Client: The target is a cyanobacterial short-chain dehydrogenase/reductase (SDR). Its site spans two helices, neighbouring strands and a loop.

Target: MNNKVAVVVGATWGIGAAVARKLAQTGTKLVLVARNSTQLQTLAKELETTEVLPVSTDITDPQQVDSLIQKTSDYLGQIDILINAAGAGILKQWNKMEINIQPESHLFF

Starting nanobody, numbered sequentially rather than by an antibody scheme: EVQLVESGGGLVQTGDSLRLSCAASGSEDEFFLMAWFRQAPGKQRELVARVWVSGSPEYADFAKVRFTISRDTAKQTVYLQMSSLRPEDTAVYYCAVFLDLDWYWGQGTQVTVSS

A model of the two together, with the target as the first chain:
Amino acid sequence: MNNKVAVVVGATWGIGAAVARKLAQTGTKLVLVARNSTQLQTLAKELETTEVLPVSTDITDPQQVDSLIQKTSDYLGQIDILINAAGAGILKQWNKMEINIQPESHLFF
Amino acid sequence: EVQLVESGGGLVQTGDSLRLSCAASGSEDEFFLMAWFRQAPGKQRELVARVWVSGSPEYADFAKVRFTISRDTAKQTVYLQMSSLRPEDTAVYYCAVFLDLDWYWGQGTQVTVSS
């Protein structure tokens, strides 16, 4: 997964954190997304030997999620992997937004 | 609150080298992505190079051969070593950190390359 870009939503707990750690081992560029900035910074610092960015975002706000996707694409390139570990309610908000993701990208819950 | 202090700019001749430095402060948290941008008169600000907290560098095409970005994470300082300078490298060079999906800028340092 060299030079790939992954966005991990719900990155600071449970399966989200586990996925983030696994992807970091593959050399994937990581955008770690959660509401809690302190927990997010802790995980990002654990992974600081990799290309990692913590982003504190209110993922229930469609405009913030749209901005996250657009700015990630603008600055890091196309998003190759999108993982939503924050739950089904968050997915419904994401489904209402215009998201420009590569066709091979996958949503995981 | 975040402060970026650039240094090392100046007037040089074609073929010279310059090393720019930028110290970042004012955040309790680490900066995970730092960069140098430049803006020539009448042009848009453009990325020169960026460096991840890991030390991994990435360059714009025009910078790949002649410029080297590096960082000292303990000091939160980013450097740009510029060699074989040309008149078209004349610009204000801005240090930047990437926070919350945006770049935060220093005041810039002027680099002027005369023929």

Consultant: Every structure and outcome here is computed, not measured. Each variant is compared with its parent, the best design so far.

Client: Binder E30 pairs with target K45 near E48, and binder L101 touches target V55, L68 and K71. Is E30D with L101F an upgrade?

Consultant: No, a predicted downgrade. D30 keeps the salt bridge and the nearby like charge, while F101 adds target V31 and T72. The contacts don't explain the loss.

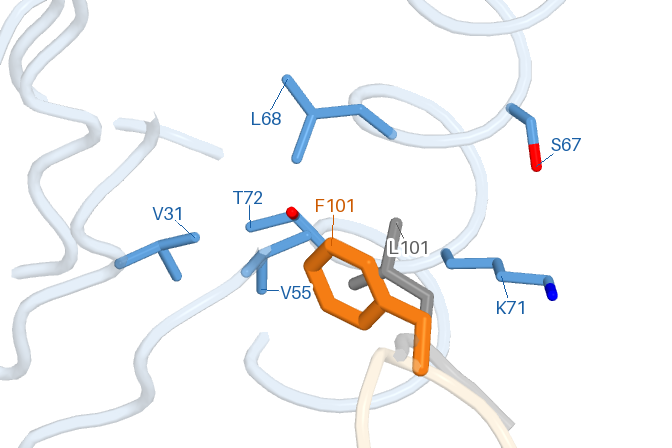
L101F beside target V31, V55, L68, K71 and T72, with the old side chain gray, the new orange and the target blue. The close-ups each come from a single predicted structure, whose polar contacts are dashed; the text counts only contacts that most of the models share.

Client: Binder D29 rests on target Q41. Does D29F, with E30P replacing that K45 partner, gain or lose affinity?

Consultant: It gains predicted affinity and becomes the parent. F29 lies against Q41, and P30 against K45. Shedding acidic charge near target E48 may outweigh the lost salt bridge, though either edit could be responsible.

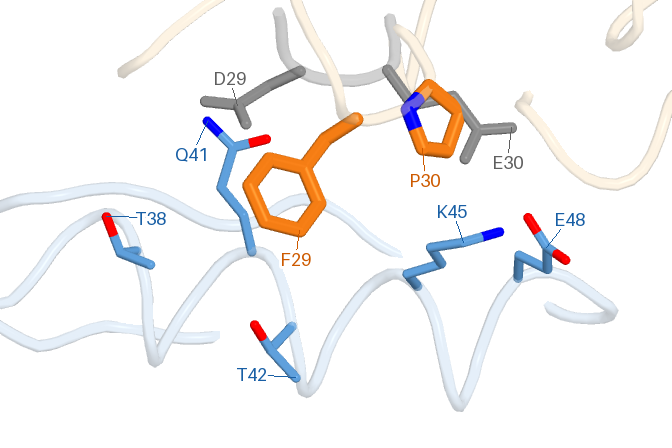
D29F and E30P near target Q41, T42, K45 and E48.

Client: In CDR2, S54 makes a backbone hydrogen bond with target E48; in CDR3, F98 touches target L53 and Y75. Do S54N and F98M tighten or loosen binding?

Consultant: Tightened greatly, by prediction, so both carry forward. N54 hydrogen-bonds to the backbone of target T49. M98 keeps the same partners, perhaps fitting them better through its flexibility. Neither can take sole credit.

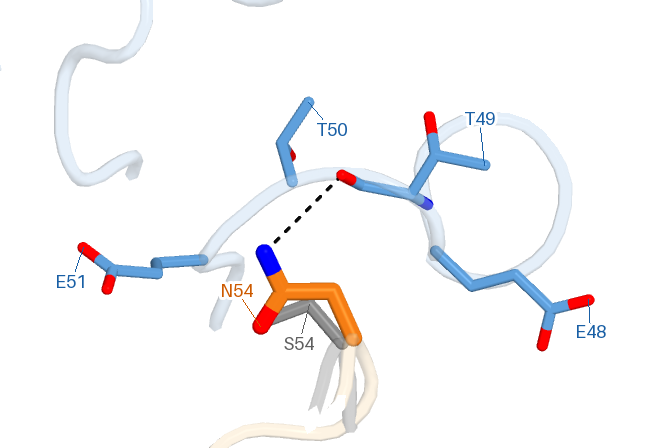
S54N beside target E48, T49, T50 and E51.

Client: Binder P30 touches target K45, and binder N54 touches target T49 and T50. Would P30E with N54H bind better or worse?

Consultant: Worse, as modelled. E30 touches K45 without restoring the salt bridge, and H54 trades both threonines for target E48. The lost T49 hydrogen bond or the returning negative charge may matter.

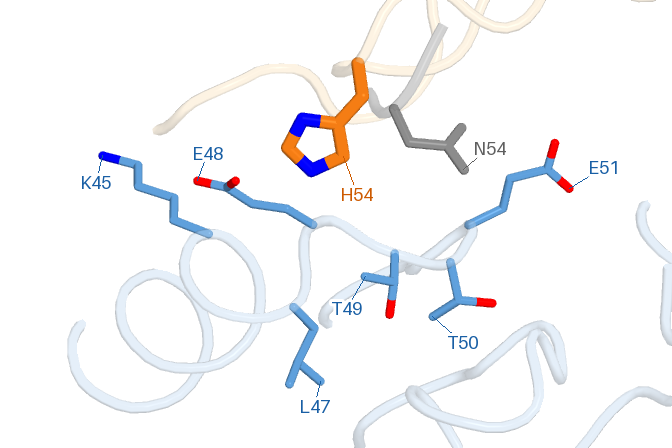
N54H beside target E48, T49 and T50.

Client: True or false: N54S, at that threonine contact, with L101M, at target V55, L68 and K71, would outperform the parent.

Consultant: False, a predicted tie, so the parent stays. S54 regains its backbone bond with target E48. M101 leaves L68 but reaches target V31, L53, T72 and Y75. Both edits may be tolerable, or they may offset each other.

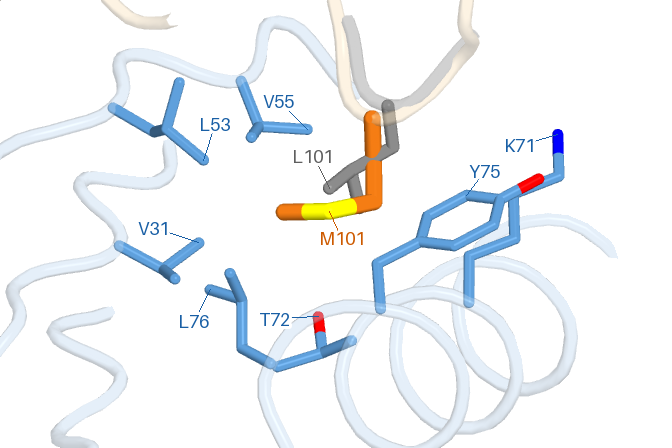
L101M among target V31, L53, V55, K71, T72 and Y75.

Client: Binder F29 covers target Q41 and T42, and binder N54 bonds to target T49. Which way does binding move with F29Y and N54R?

Consultant: Downward, in the prediction. Y29 keeps only Q41, and R54 touches T49 without a hydrogen bond. Arginine finds no salt bridge in this acidic loop, so its length seems to buy nothing.

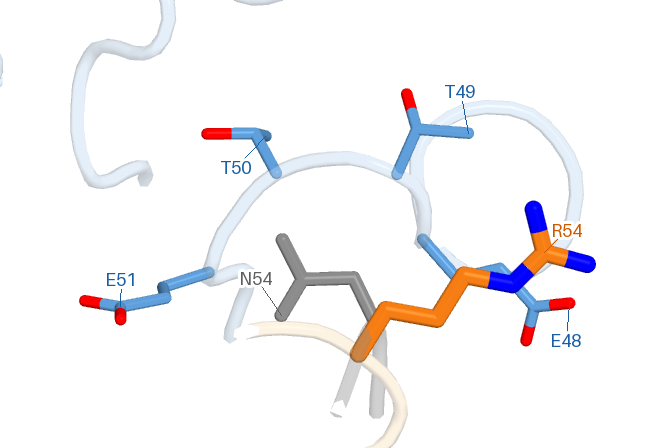
N54R beside target E48, T49, T50 and E51.

Client: At those same contacts, is F29E with N54G an upgrade?

Consultant: No, a large predicted downgrade. E29 has no lasting contact, G54 makes a backbone bond to target E51, and the binder shifts, pulling its F32 off target A44 and K45. Removing the ring and the amide may unseat both loops.

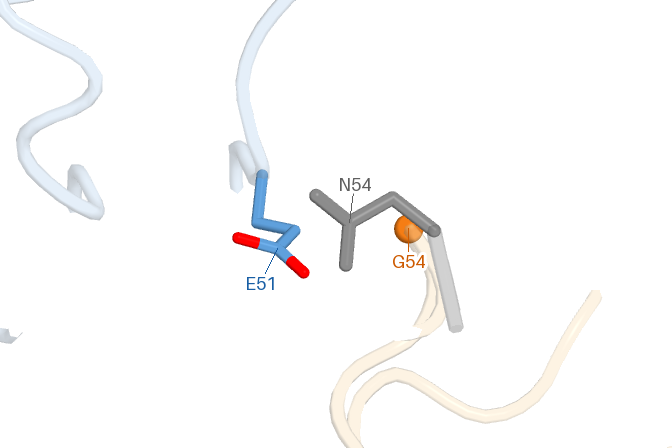
N54G near target E51, with the old binder laid onto the new pose.

Client: Binder F32 sits among target A44, K45, V52, L53 and P54, and binder E58 pairs with target K29. Does F32Y with E58S gain or lose affinity?

Consultant: It loses predicted affinity. Y32 keeps all but K45, while S58 makes no stable contact. The missing salt bridge is a plausible cause, though the added hydroxyl could contribute.

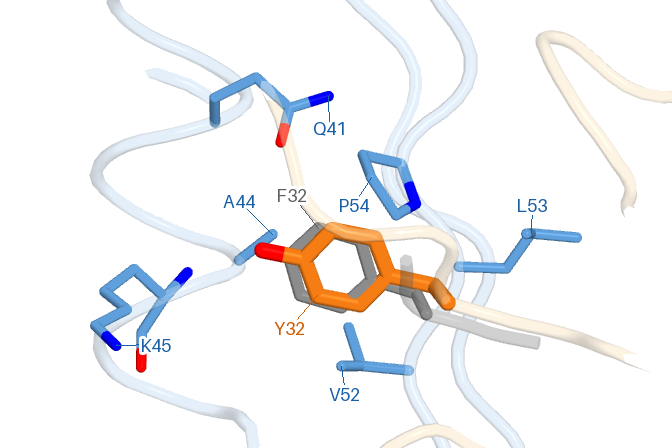
F32Y among target A44, K45, V52, L53 and P54.

Client: Binder V53 touches target E48, and binder S56 hydrogen-bonds to target E51. Do V53I and S56R tighten or loosen binding?

Consultant: Seemingly neither, as computed; the parent stays. I53 still touches E48, and R56 forms a salt bridge with E51. That pairing may only repay the cost of shedding water and fixing a long side chain.

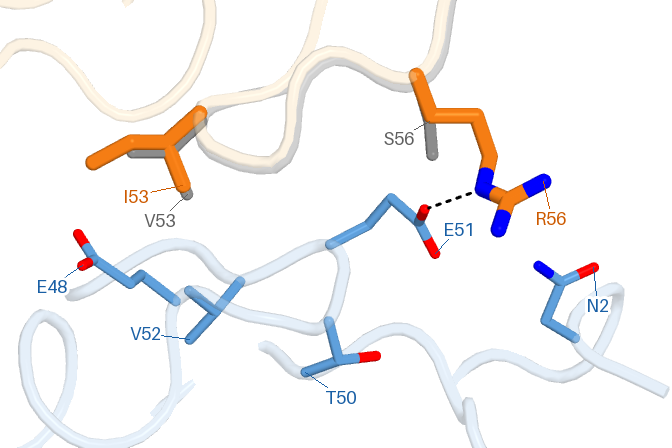
V53I and S56R near target E48, T50 and E51.

Client: Binder W52 spans target K29, E51, V52, L53 and L76, and binder F29 covers target Q41 and T42. Would F29S with W52Y bind better or worse?

Consultant: Far worse, by prediction, with no reliable placement on the target. Both edits shrink aromatic side chains, so lost packing is a reasonable guess, but there are no trustworthy contacts to inspect.

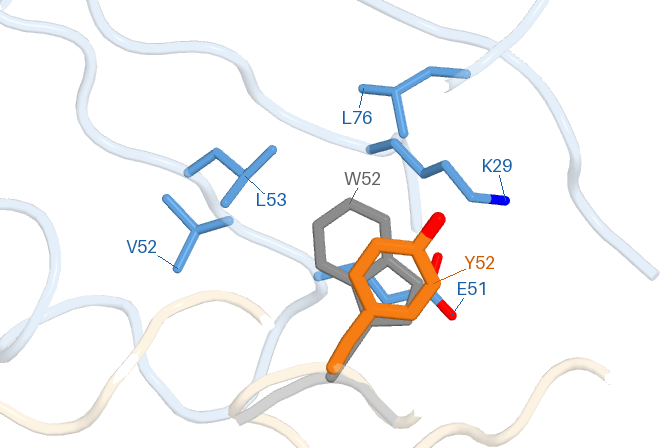
W52Y laid onto the parent's pose, near target K29, E51, V52, L53 and L76.

Client: True or false: F32I, in the target's A44-to-P54 patch, with S56E, at the hydrogen bond to target E51, would outperform the parent.

Consultant: False, it is expected to underperform badly. I32 retains only target L53 and P54, and E56 hardly reaches E51. Isoleucine probably underfills the patch, and the two glutamates may repel.

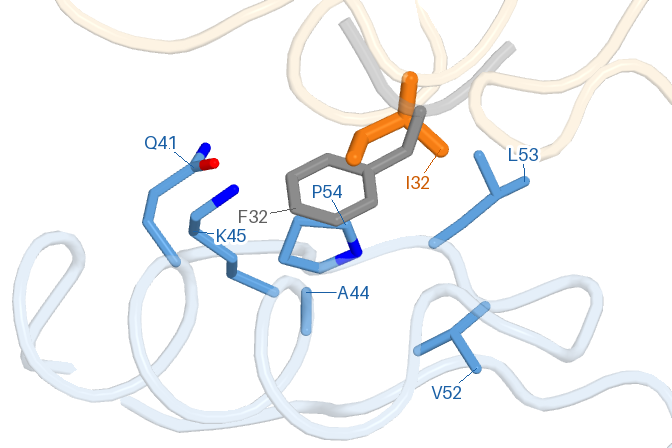
F32I near target A44, K45, V52, L53 and P54.

Client: Binder W103 leans on target Y75, and binder N54 bonds to target T49. Which way does binding move with N54K and W103G?

Consultant: Downward, as modelled. The binder shifts: K54 bonds to target T50 and E51, while G103 only grazes target K71 and Y75. Losing the ring against Y75 may cost more than those bonds return.

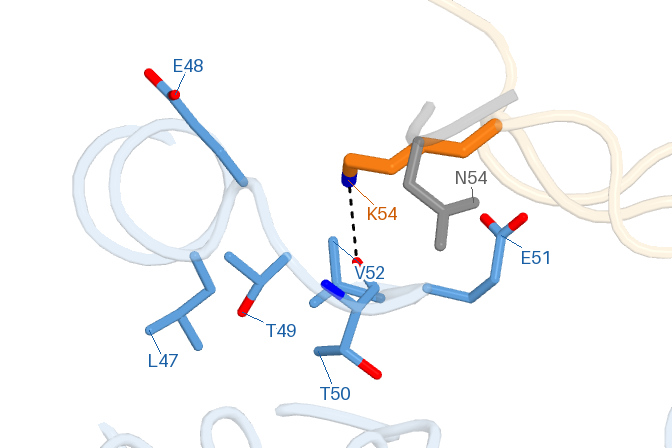
N54K beside target E48, T49, T50 and E51.

Client: Binder F32 fills its patch, and binder L101 touches target V55, L68 and K71. Is F32Q with L101Y an upgrade?

Consultant: No, a predicted downgrade. Y101 spreads to target V31, L53, T72 and Y75 and adds hydrogen bonds, but Q32 keeps only target P54. A polar amide probably suits that largely nonpolar patch poorly.

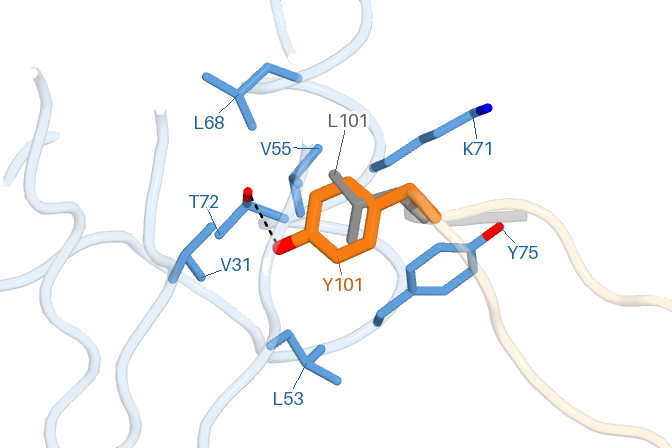
L101Y among target V31, L53, V55, L68, K71, T72 and Y75.

Client: Binder R50 and N54 hydrogen-bond to the target backbone at Y75 and T49, respectively. Does R50L with N54H gain or lose affinity?

Consultant: It loses a great deal of predicted affinity. H54 bonds to the backbone of target E48 and T50, but L50 makes no lasting contact. The earlier histidine variant drops less, which hints that arginine's bond matters, though the accompanying edits differ.

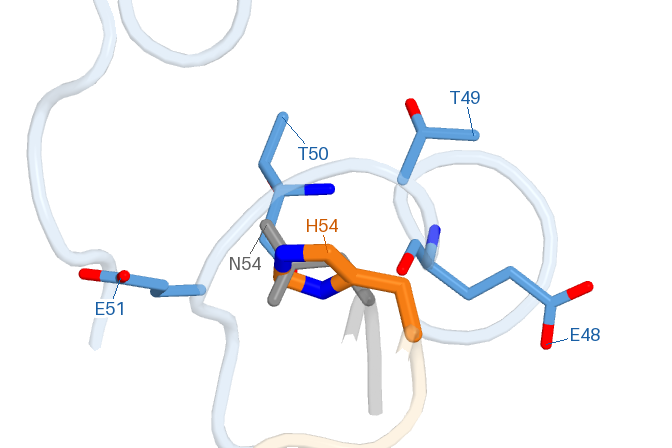
N54H near target E48, T49, T50 and E51.

Client: Do F32R, in the target's A44-to-P54 patch, and L101V, against target V55, L68 and K71, tighten or loosen binding?

Consultant: Greatly loosened, by prediction, and no dependable pose emerges. Arginine may bring unwelcome charge beside target K45, and valine may fall short, but both ideas are conjecture.

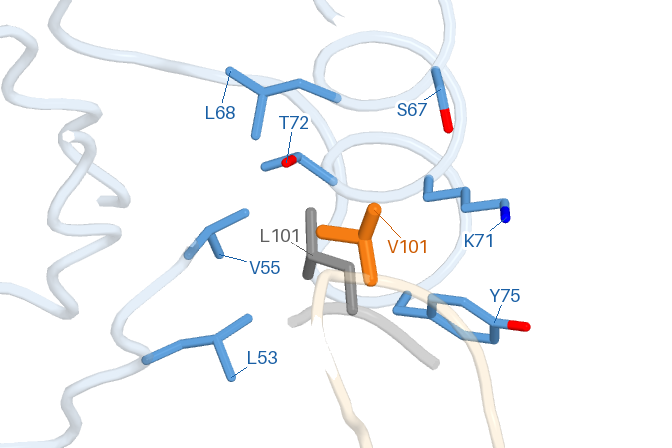
L101V near target V55, L68 and K71.

Client: Binder D100 hydrogen-bonds to the backbone of target S56, and binder L101 touches target V55, L68 and K71. Would D100Y with L101R bind better or worse?

Consultant: Far worse, as computed. Y100 keeps a backbone bond with that serine and touches target S37. R101 leaves V55 and L68 for target S56 and Q64, plausibly because its charge suits the hydrophobic spot poorly.

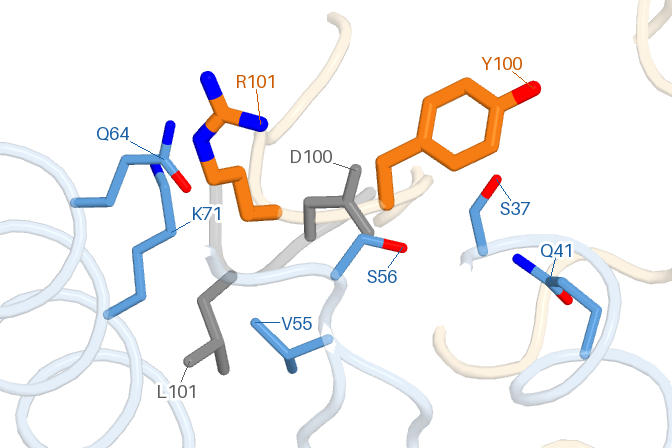
D100Y and L101R near target S37, V55, S56, Q64 and K71, with the old binder laid onto the new pose.

Client: Binder V53 touches target E48, and binder D102 pairs with target K71. True or false: V53K with D102Y would outperform the parent.

Consultant: False, it is predicted to underperform. K53 gains a salt bridge with E48, while Y102 offers K71 only a hydrogen bond. The new charge pair may not replace the old, and binder P30 also loses target K45.

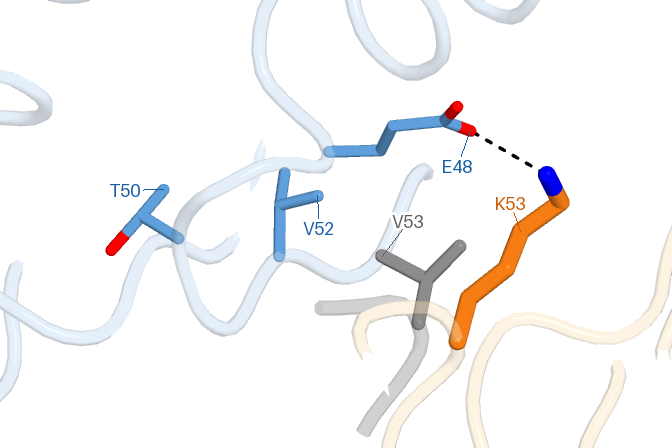
V53K beside target E48, T50 and V52.

Client: Which design comes out best overall?

Consultant: The one carrying D29F, E30P, S54N and F98M, predicted to bind far better than the start, with a confidently modelled interface.

Final nanobody: EVQLVESGGGLVQTGDSLRLSCAASGSEFPFFLMAWFRQAPGKQRELVARVWVNGSPEYADFAKVRFTISRDTAKQTVYLQMSSLRPEDTAVYYCAVMLDLDWYWGQGTQVTVSS

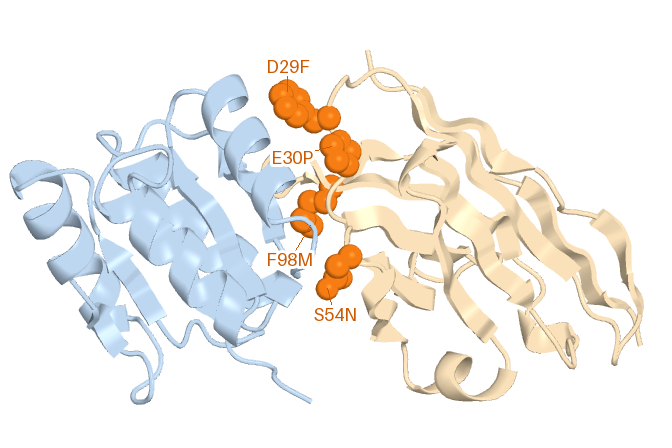
The final complex, with the target pale blue, the binder pale orange and side chains that differ from the start as orange spheres.

Client: What does this target want from a binder?

Consultant: The predictions favor a nonpolar core: binder F32 across target A44, V52 and P54, binder W52 by target L53 and L76, and binder M98 and W103 against target Y75. Binder position 101 suits leucine, or possibly methionine, near target V55. In CDR1, they favor F29 and P30 over the acidic starting pair.

Around that core, they favor keeping the binder's polar links: R50 to the backbone of target Y75, E58 to target K29, D102 to target K71, and a compact asparagine, or perhaps serine, at 54 against the target's threonines.

They disfavor shrinking the binder's aromatics at 29, 52 and 103, replacing its F32, and placing arginine at its position 101 or an acid facing target E51. Extra contacts alone promise no predicted gain, and because the edits come in pairs, each single-position preference remains an inference.